Researcher: The target is bacterial adenylyl-sulfate kinase.

Target sequence: MVIWLIGISGAGKTTLGNKIHNYYKEKNIKSFILDGDLIRNFYDNDLGFSKEDRIANIKRIMLSAYVLEQNGIIPIVCNISPFESLRDFARNKFNNYKEIYLKKDLDLAKEKDIKGVYKEHLEKTSLVGIDIIFEKPLHNNLIIEVDKENINTSYNKIIDYLEQN

Starting minibinder: SRELRYMDLRSALELFGELTDEQYASLSAFVRAEDGLEEEEDEEEEREYRRMLRRRGRNFYRLMKMIFDELA

Structure prediction before any mutation:
Amino acid sequence: MVIWLIGISGAGKTTLGNKIHNYYKEKNIKSFILDGDLIRNFYDNDLGFSKEDRIANIKRIMLSAYVLEQNGIIPIVCNISPFESLRDFARNKFNNYKEIYLKKDLDLAKEKDIKGVYKEHLEKTSLVGIDIIFEKPLHNNLIIEVDKENINTSYNKIIDYLEQN
Amino acid sequence: SRELRYMDLRSALELFGELTDEQYASLSAFVRAEDGLEEEEDEEEEREYRRMLRRRGRNFYRLMKMIFDELA
């Protein structure tokens, strides 16, 4: 099983990813969080944030997730993943692919901008939702409307879904 | 820790499990498409491509080893 949390920056991917990881850890099930920053650091930050470089970084994440799934480890991917074609490839490549869309309103994400992500990107980088379209998921397994509920409600919905599927 | 120098992507993948020839071919095609090098026959581009593959293989191996050691 591969768990892939998608959504724009600020949607809560890392927070929910950590909660899911702790759930499996308490059950003595091996899992590991794969996020874009981890992957970028292991490749010596040789990729930027252009569309082409984001595609390349997602492919690196997929390679790691593939090896983990084949070895009985649940990868928990925390990545924006704005490209439907790459999500389609992942659906066809993994044995059990769980795509979870953390749907967040872009204007609310800009307003809260706790990490300064949207402010820092105004002048010089390709930002998903501003410079690169976040392609609407067509075949995702679960949608969480993160603006309409608290984090614990979202977490419980995710766990209930993972246990039933 | 094991030798990480001059490891290609195939050798890194083989260290973490058995791959069928089909799985390897699928992963190799995936990696080549990521690299953007297709149908090139220039010797310098081929040498540069091979250096890039070795570097990426080393970094991927280090990542996988870190994960498996942590979960051991």

Modeller: All the structures and binding changes here come from a computational model assessing predicted interfaces, and none is measured.

Researcher: What happens to affinity when Leu9 to Tyr, Phe68 to Asp and Leu71 to Arg are introduced into the binder?

Modeller: Predicted affinity falls sharply. In the starting design, our template, binder Phe68 rests against target Asn71 and Ile73, binder Leu71 also meets Ile73, and binder Leu9 grazes target Leu63. The variant has no reliable pose. Charges probably suit the Ile73 patch poorly, though no single edit can be blamed.

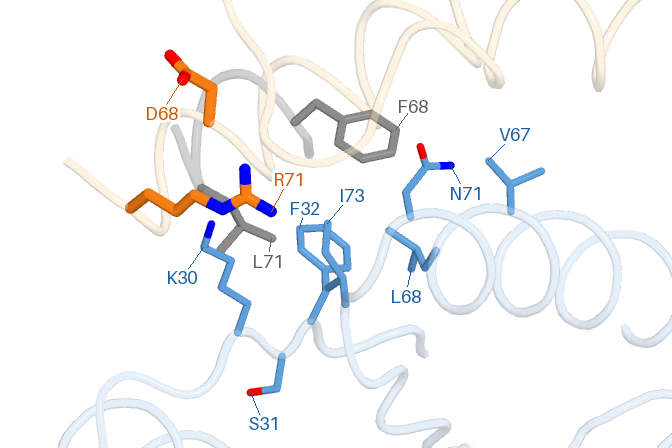
Leu71 to Arg and Phe68 to Asp near target Asn71 and Ile73, with old side chains gray, new ones orange and target residues blue. Here and below, any dashes link polar atoms that lie close in one sampled model; only those that persist from model to model count as bonds in the text.

Researcher: Does Phe16 to Leu cost us anything in binding?

Modeller: Yes, predicted binding weakens. Binder Phe16, in the first helix, makes a backbone hydrogen bond to target Asn71. Leucine could make that bond too, and the variant's placement is uncertain, so the contacts don't explain the loss.

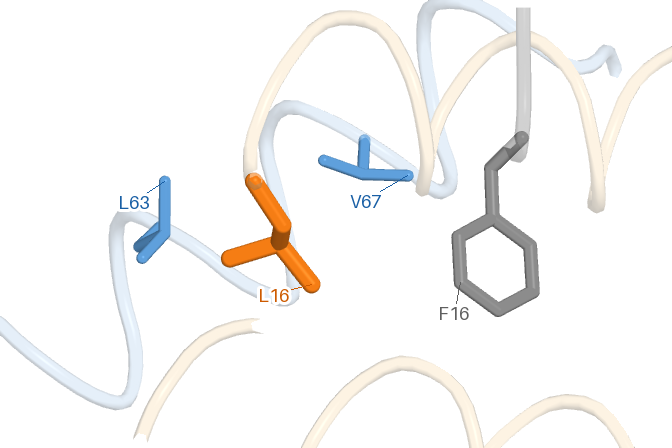
Phe16 to Leu, overlaid on the template's pose near target Leu63 and Val67.

Researcher: Does Gln23 to Glu retain, exceed or fall short of the template's binding?

Modeller: It falls short in the prediction, with no dependable pose. Binder Gln23, in the second helix, only brushes target Tyr66 and Gln70. Glutamate is nearly the same shape, so its charge or the lost amide may matter.

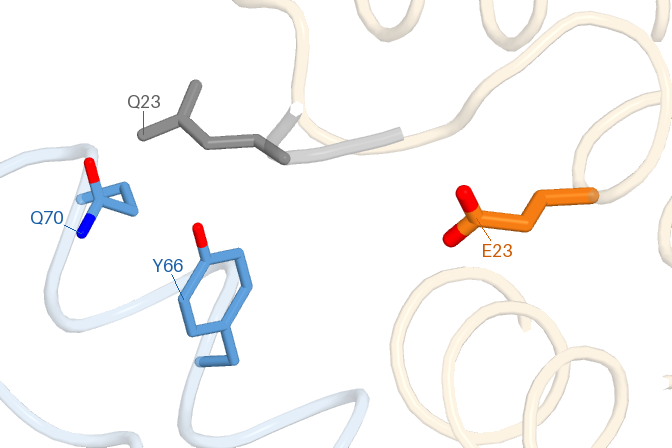
Gln23 to Glu, overlaid on the template's pose beside target Tyr66 and Gln70.

Researcher: How do Asp35 to Glu, Phe68 to Leu and Leu71 to Asn change affinity?

Modeller: They are predicted to lower it. Binder Asp35 has no stable target contact, while the other two positions cover target Ile73. The variant can't be placed reliably, but a smaller side chain and a polar one plausibly cover that hydrophobic residue less well.

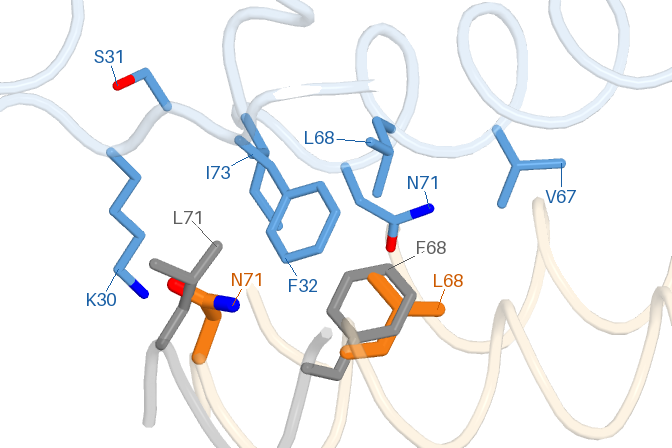
Phe68 to Leu and Leu71 to Asn near target Val67, Asn71 and Ile73.

Researcher: Should Leu13 to Arg be avoided?

Modeller: No, it boosts predicted binding and joins the template. Binder Leu13 grazes target Leu63 and Val67, and arginine makes no lasting contact, so the benefit looks indirect. Binder Phe16 now packs against target Tyr66 and Phe89, and binder Leu15 gains a backbone hydrogen bond to target Lys93, although binder Phe60 leaves target Val67.

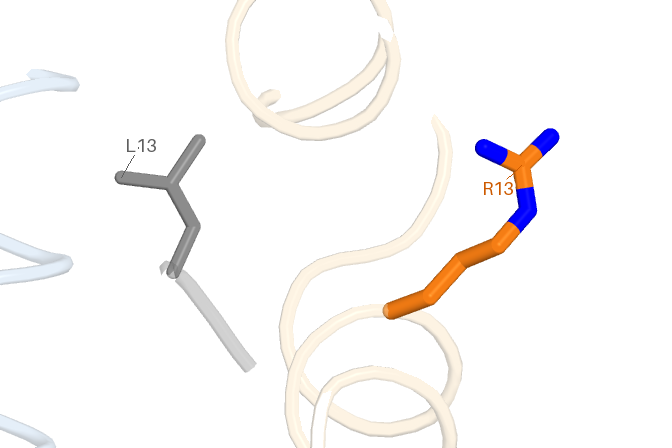
Leu13 to Arg, with the old binder overlaid on the new pose and no target residue close enough to draw.

Researcher: How do Leu15 to Gln and Leu63 to Asp look for binding?

Modeller: Very poor: modelled binding deteriorates greatly, leaving no trustworthy pose. Binder Leu15 lies against target Tyr66, and binder Leu63 against target Phe42. Those rings probably favor hydrocarbon neighbors over an amide or a carboxylate, which are costly to take out of water.

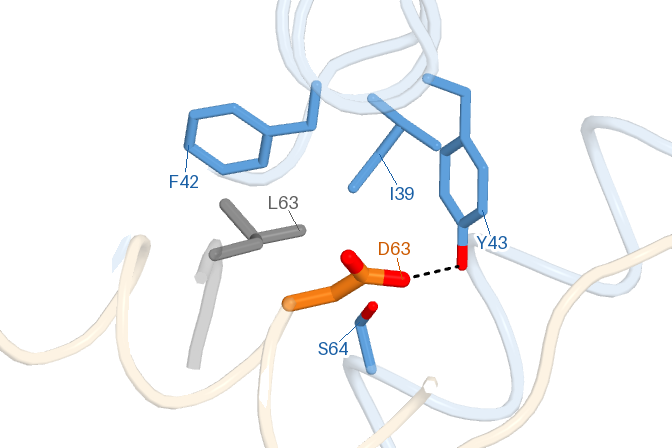
Leu63 to Asp near target Ile39, Phe42 and Tyr43.

Researcher: What happens to affinity with Phe16 to Leu, Gln23 to Phe and Ile67 to Tyr?

Modeller: Computed affinity falls steeply. Binder Phe16 contacts target Tyr66, Phe89, Lys93 and Phe94; binder Gln23 hydrogen-bonds to the backbone of target Lys59; and binder Ile67 fits against target Phe32 and Leu68. The new arrangement is unclear, but losing the amide or crowding in a tyrosine could contribute.

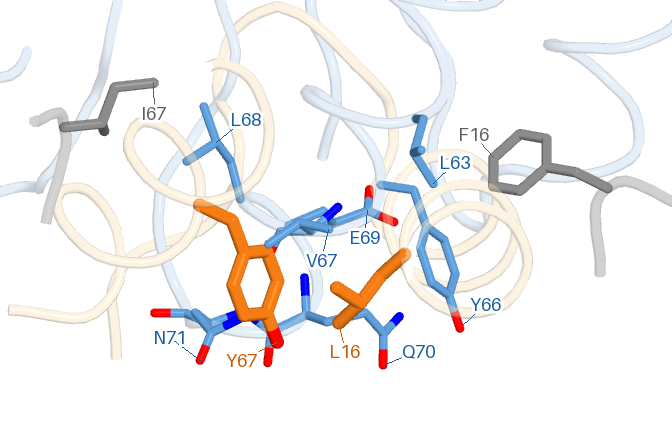
Phe16 to Leu and Ile67 to Tyr, overlaid on the template's pose near target Tyr66, Val67 and Leu68.

Researcher: Do Leu27 to Ile and Arg56 to His cost us any binding?

Modeller: Yes, some predicted binding is lost. Binder Arg56 lies along target Tyr43 and forms a salt bridge with target Asp46, despite the like charge of target Arg60 nearby. Histidine merely skims Tyr43. Binder Ile27 reaches target Val67, but the pose shifts and binder Leu15 and Phe16 leave target Tyr66. The losses apparently outweigh the new packing.

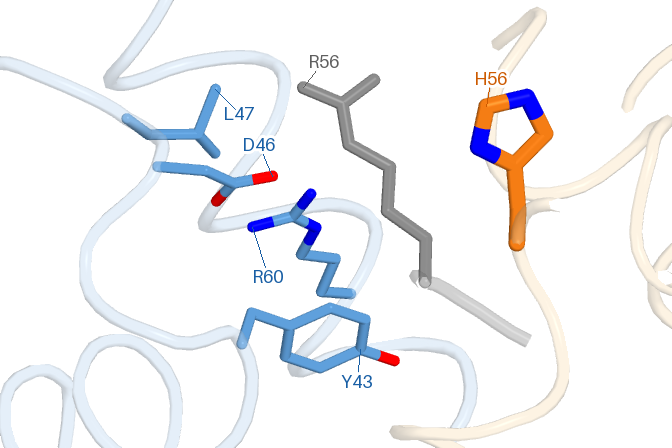
Arg56 to His near target Tyr43, Asp46 and Arg60.

Researcher: With Arg55 to Tyr and Glu70 to Trp, does binding match, exceed or fall short of the template's?

Modeller: It is predicted to fall far short. Binder Arg55 only brushes target Asp44, as binder Glu70 does target Phe32. Such faint contacts don't explain so large a loss, and the variant offers no reliable pose to inspect.

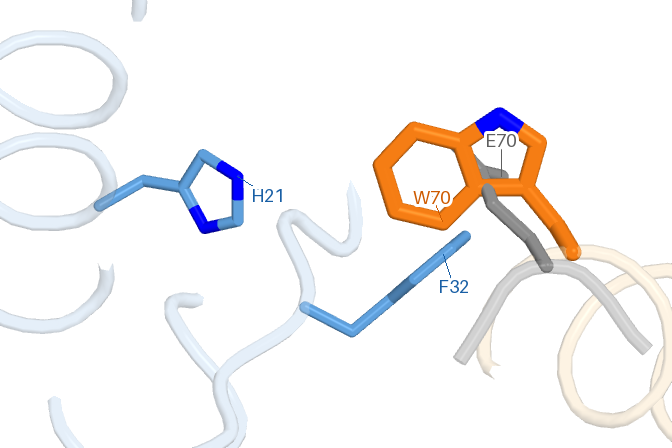
Glu70 to Trp near target His21 and Phe32.

Researcher: How does Leu63 to Tyr change affinity?

Modeller: It lowers the modelled affinity. The tyrosine keeps leucine's contact with target Phe42 and adds target Leu34 and Ile39. However, the pose shifts: binder Asn59 loses its packing and hydrogen bond with Phe42, and binder Arg56 leaves target Tyr43. The larger ring seems to gain contacts at its neighbors' expense.

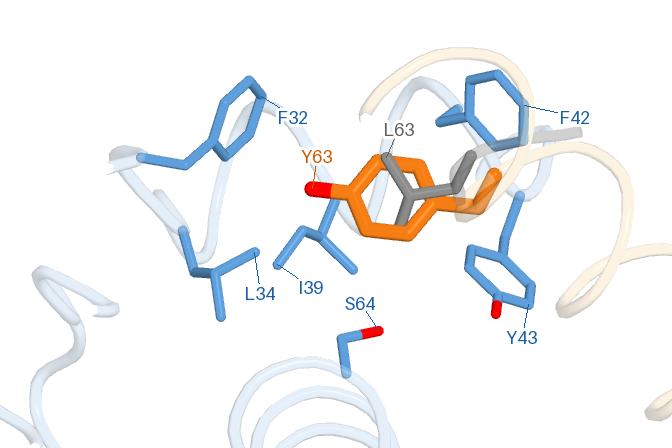
Leu63 to Tyr among target Leu34, Ile39 and Phe42.

Researcher: Should the pair Leu15 to Glu and Phe60 to Asn be avoided?

Modeller: Yes, expected binding drops heavily, and no convincing pose emerges. Binder Leu15 covers target Tyr66, and binder Phe60 covers target Leu63. Both edits put polar groups where nonpolar ones meet the same target helix, a likely reason for the loss.

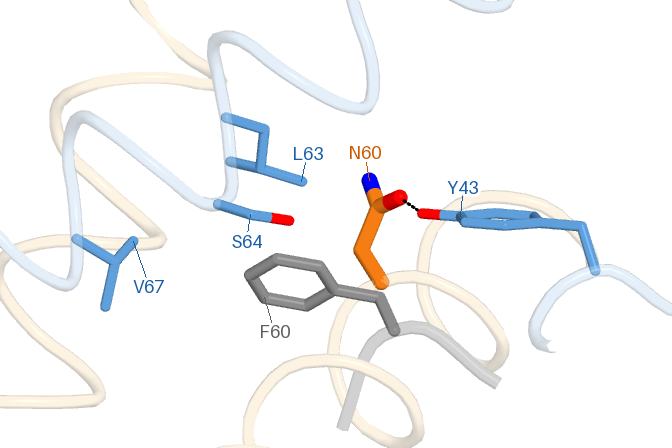
Phe60 to Asn near target Tyr43, Leu63 and Ser64.

Researcher: How do Phe16 to Lys, Leu27 to Ile and Arg62 to Phe look?

Modeller: Unremarkable: predicted binding is about the same, so the template stays. Binder Lys16 gives up the packing around target Tyr66 and Phe89, binder Ile27 still just grazes target Leu63, and binder Phe62 touches target Phe42 less than arginine does. Binder Met64 gains target Leu68, which may compensate.

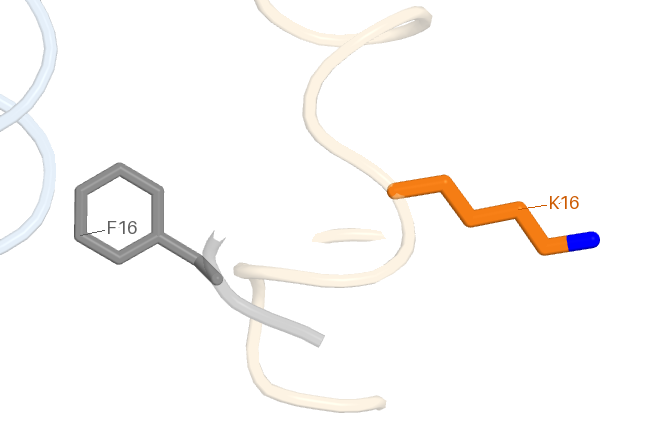
Phe16 to Lys, with the old binder overlaid on the new pose and no target residue within drawing range.

Researcher: What happens to affinity with Glu14 to Leu, Met66 to Glu and Phe68 to Leu?

Modeller: It falls greatly in the model, and the pose becomes uncertain. Binder Glu14 has no steady partner, but binder Met66 spans target Phe32 and Phe42, and binder Phe68 sits among target Val67, Leu68, Asn71 and Ile73. A charge beside the rings and a smaller side chain at 68 could both weaken the third helix's fit.

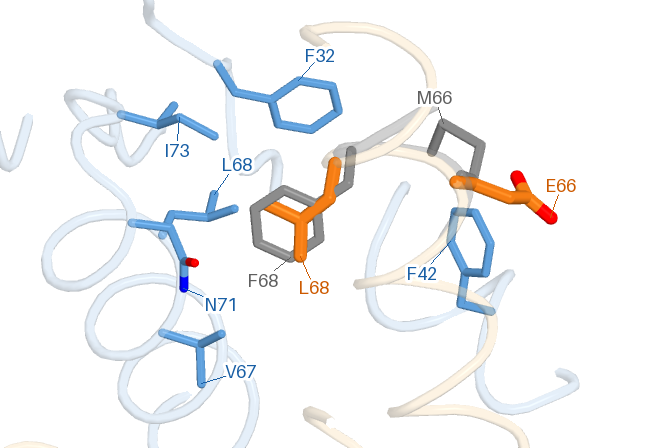
Phe68 to Leu and Met66 to Glu near target Phe32, Phe42 and Ile73.

Researcher: Does Phe60 to Val cost us anything?

Modeller: Yes, a great deal of predicted binding, along with any clear pose. Binder Phe60 presses against target Leu63. Valine is hydrophobic too, but short and less comfortable in a helix, so this lone edit suggests that hydrophobicity is not enough here.

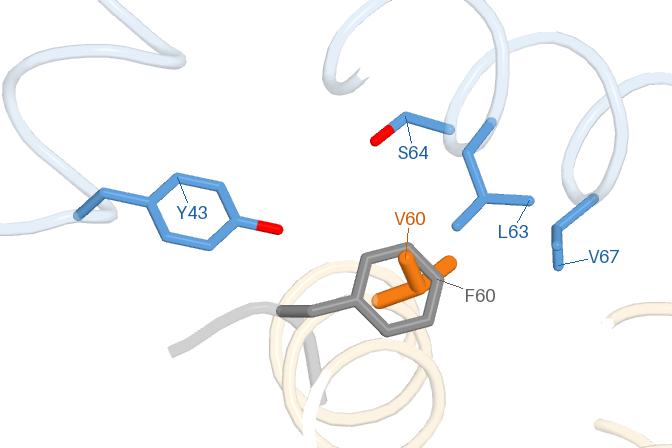
Phe60 to Val near target Tyr43, Leu63 and Val67.

Researcher: Do Leu15 to Asp, Phe16 to Met and Glu70 to Val retain, exceed or fall short of the template's binding?

Modeller: They roughly retain it in the prediction, and aren't carried forward. Binder positions 15 and 16 let go of the target, while Val70, like glutamate, skims target Phe32. In a shifted pose, binder Phe30 takes over target Tyr66 and binder Ser26 hydrogen-bonds to target Asn71, perhaps offsetting the losses.

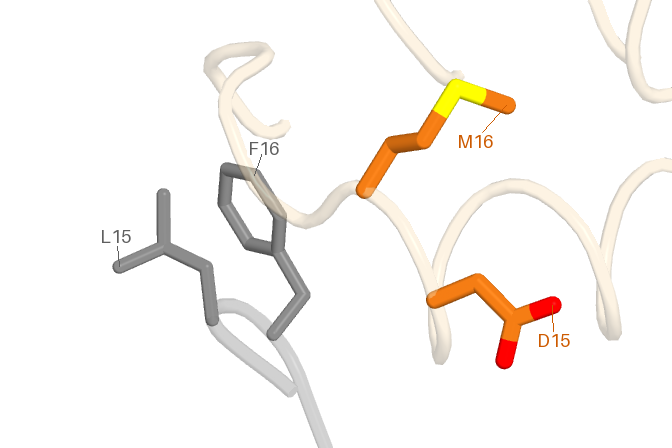
Phe16 to Met and Leu15 to Asp, with the old binder overlaid on the new pose and no target residue near enough to show.

Researcher: How do Asp8 to Leu and Leu71 to Phe change affinity?

Modeller: They raise predicted affinity greatly, and both enter the template. Binder Asp8 has no stable contact, whereas leucine packs against target Val67. Binder Phe71 keeps target Ile73 and adds target Lys30, whose long hydrocarbon stem can suit a ring. Binder Ser11 and Glu14 also engage target Tyr66, and binder Ala12 meets target Leu63, although binder Phe16 leaves Tyr66 and binder Met66 leaves target Phe32. Broader nonpolar coverage probably helps, but the trial doesn't separate the edits.

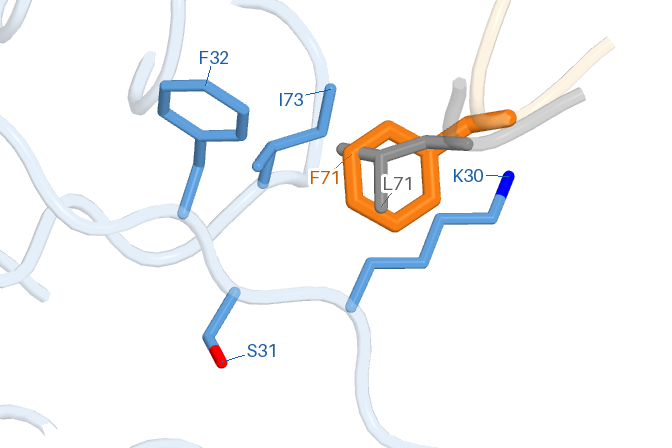
Leu71 to Phe near target Lys30, Phe32 and Ile73.

Researcher: Should we avoid combining Leu15 to Arg, Phe60 to Tyr and Met64 to Val?

Modeller: Yes, computed binding drops sharply. Binder Leu15 now nestles among target Met62, Leu63, Tyr66, Phe89 and Lys93. Binder Phe60 meets target Tyr43, Leu63 and Ser64, and binder Met64 meets target Ser64 and Val67. With no credible new pose, a buried charge, an added hydroxyl and a shortened side chain all remain possible causes.

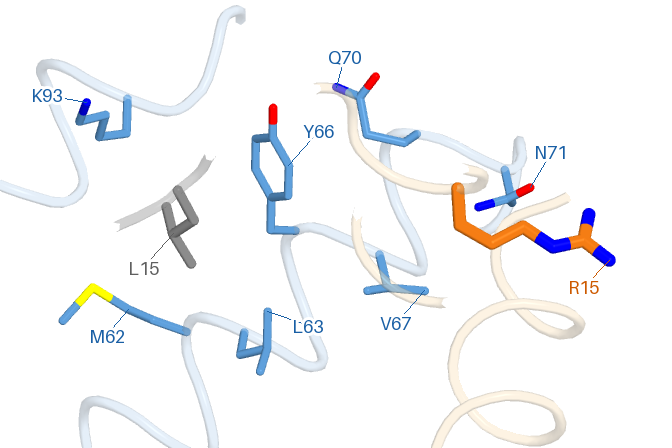
Leu15 to Arg, overlaid on the template's pose near target Met62, Tyr66 and Lys93.

Researcher: How do Phe16 to Leu, Leu19 to Lys and Arg32 to Lys look for binding?

Modeller: Promising: predicted binding improves, and this becomes the template. Binder Leu16 keeps target Leu63 but drops the ring's contacts with target Lys59 and Phe89, while binder Gln23 gains a hydrogen bond to the Lys59 backbone. Neither new lysine steadily touches the target. Phe16 to Leu alone is unfavorable in the starting design, so the changed surroundings or the accompanying edits presumably matter.

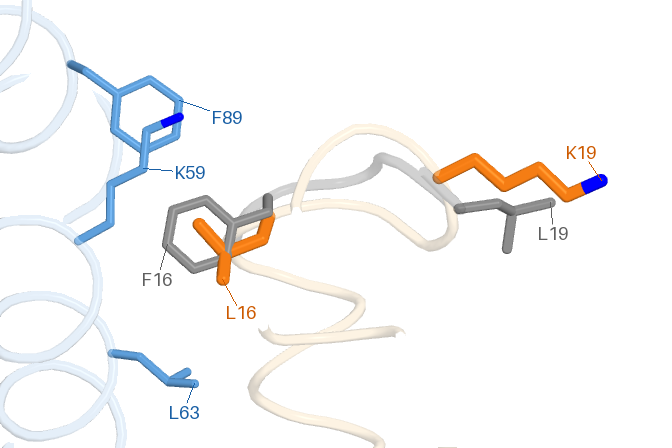
Phe16 to Leu and Leu19 to Lys, with target Lys59, Leu63 and Phe89.

Researcher: What happens to affinity with Leu15 to Trp, Gln23 to Tyr and Glu70 to Phe?

Modeller: Predicted affinity falls. Binder Trp15 keeps leucine's partners and adds target Phe94. Binder Tyr23 hydrogen-bonds to the backbone of target Ala56 instead of Lys59, and binder Phe70 finds no steady partner. Binder Met7 loses target Val67, and binder Asp21 loses its salt bridge to target Lys59, so the added bulk may unsettle neighboring contacts.

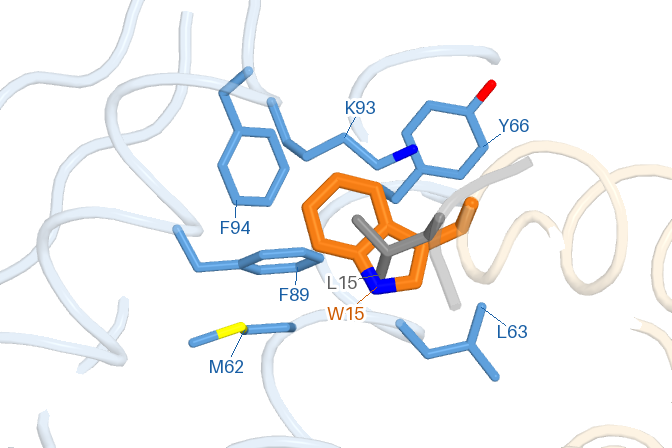
Leu15 to Trp among target Tyr66, Phe89, Lys93 and Phe94.

Researcher: Which design is best overall?

Modeller: The one carrying Asp8 to Leu, Leu13 to Arg, Phe16 to Leu, Leu19 to Lys, Arg32 to Lys and Leu71 to Phe. It is predicted to bind far better than the start, with a confidently modelled interface.

Final sequence: SRELRYMLLRSARELLGEKTDEQYASLSAFVKAEDGLEEEEDEEEEREYRRMLRRRGRNFYRLMKMIFDEFA

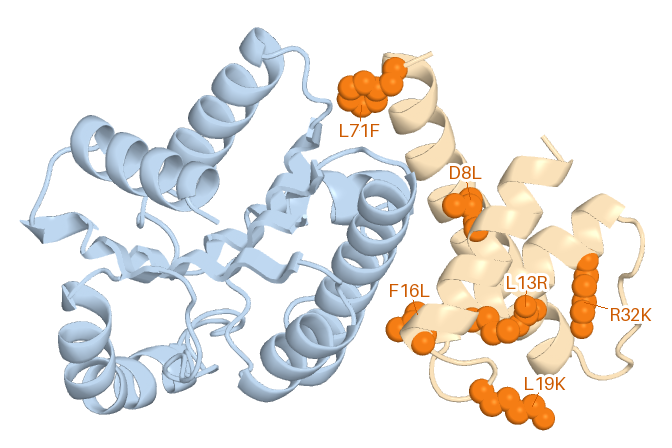
The final complex, with the target pale blue, the binder pale orange and side chains that differ from the start as orange spheres.

Researcher: What does this target want from a binder?

Modeller: The predictions favor nonpolar coverage from the binder's first and third helices. In the first, leucines at 8, 15 and 16 cover the patch formed by target Leu63, Tyr66, Val67 and Phe89. In the third, single edits support Phe60 over valine against target Leu63, and binder Leu63 over tyrosine against target Phe42. Binder Met64, Met66, Ile67, Phe68 and Phe71 extend that face toward target Phe32 and Ile73, though their evidence comes from combined edits.

At the edges, the favored design keeps polar pairings: binder Asp21 and Gln23 with target Lys59, binder Glu14 with target Tyr66, binder Arg56 with target Asp46, and binder Asn59 with target Asp44 and the Phe42 backbone.

The predictions argue against polar or charged replacements on the third helix's hydrophobic face, against shrinking its phenylalanines, and against bulky side chains that add contacts of their own while displacing established ones.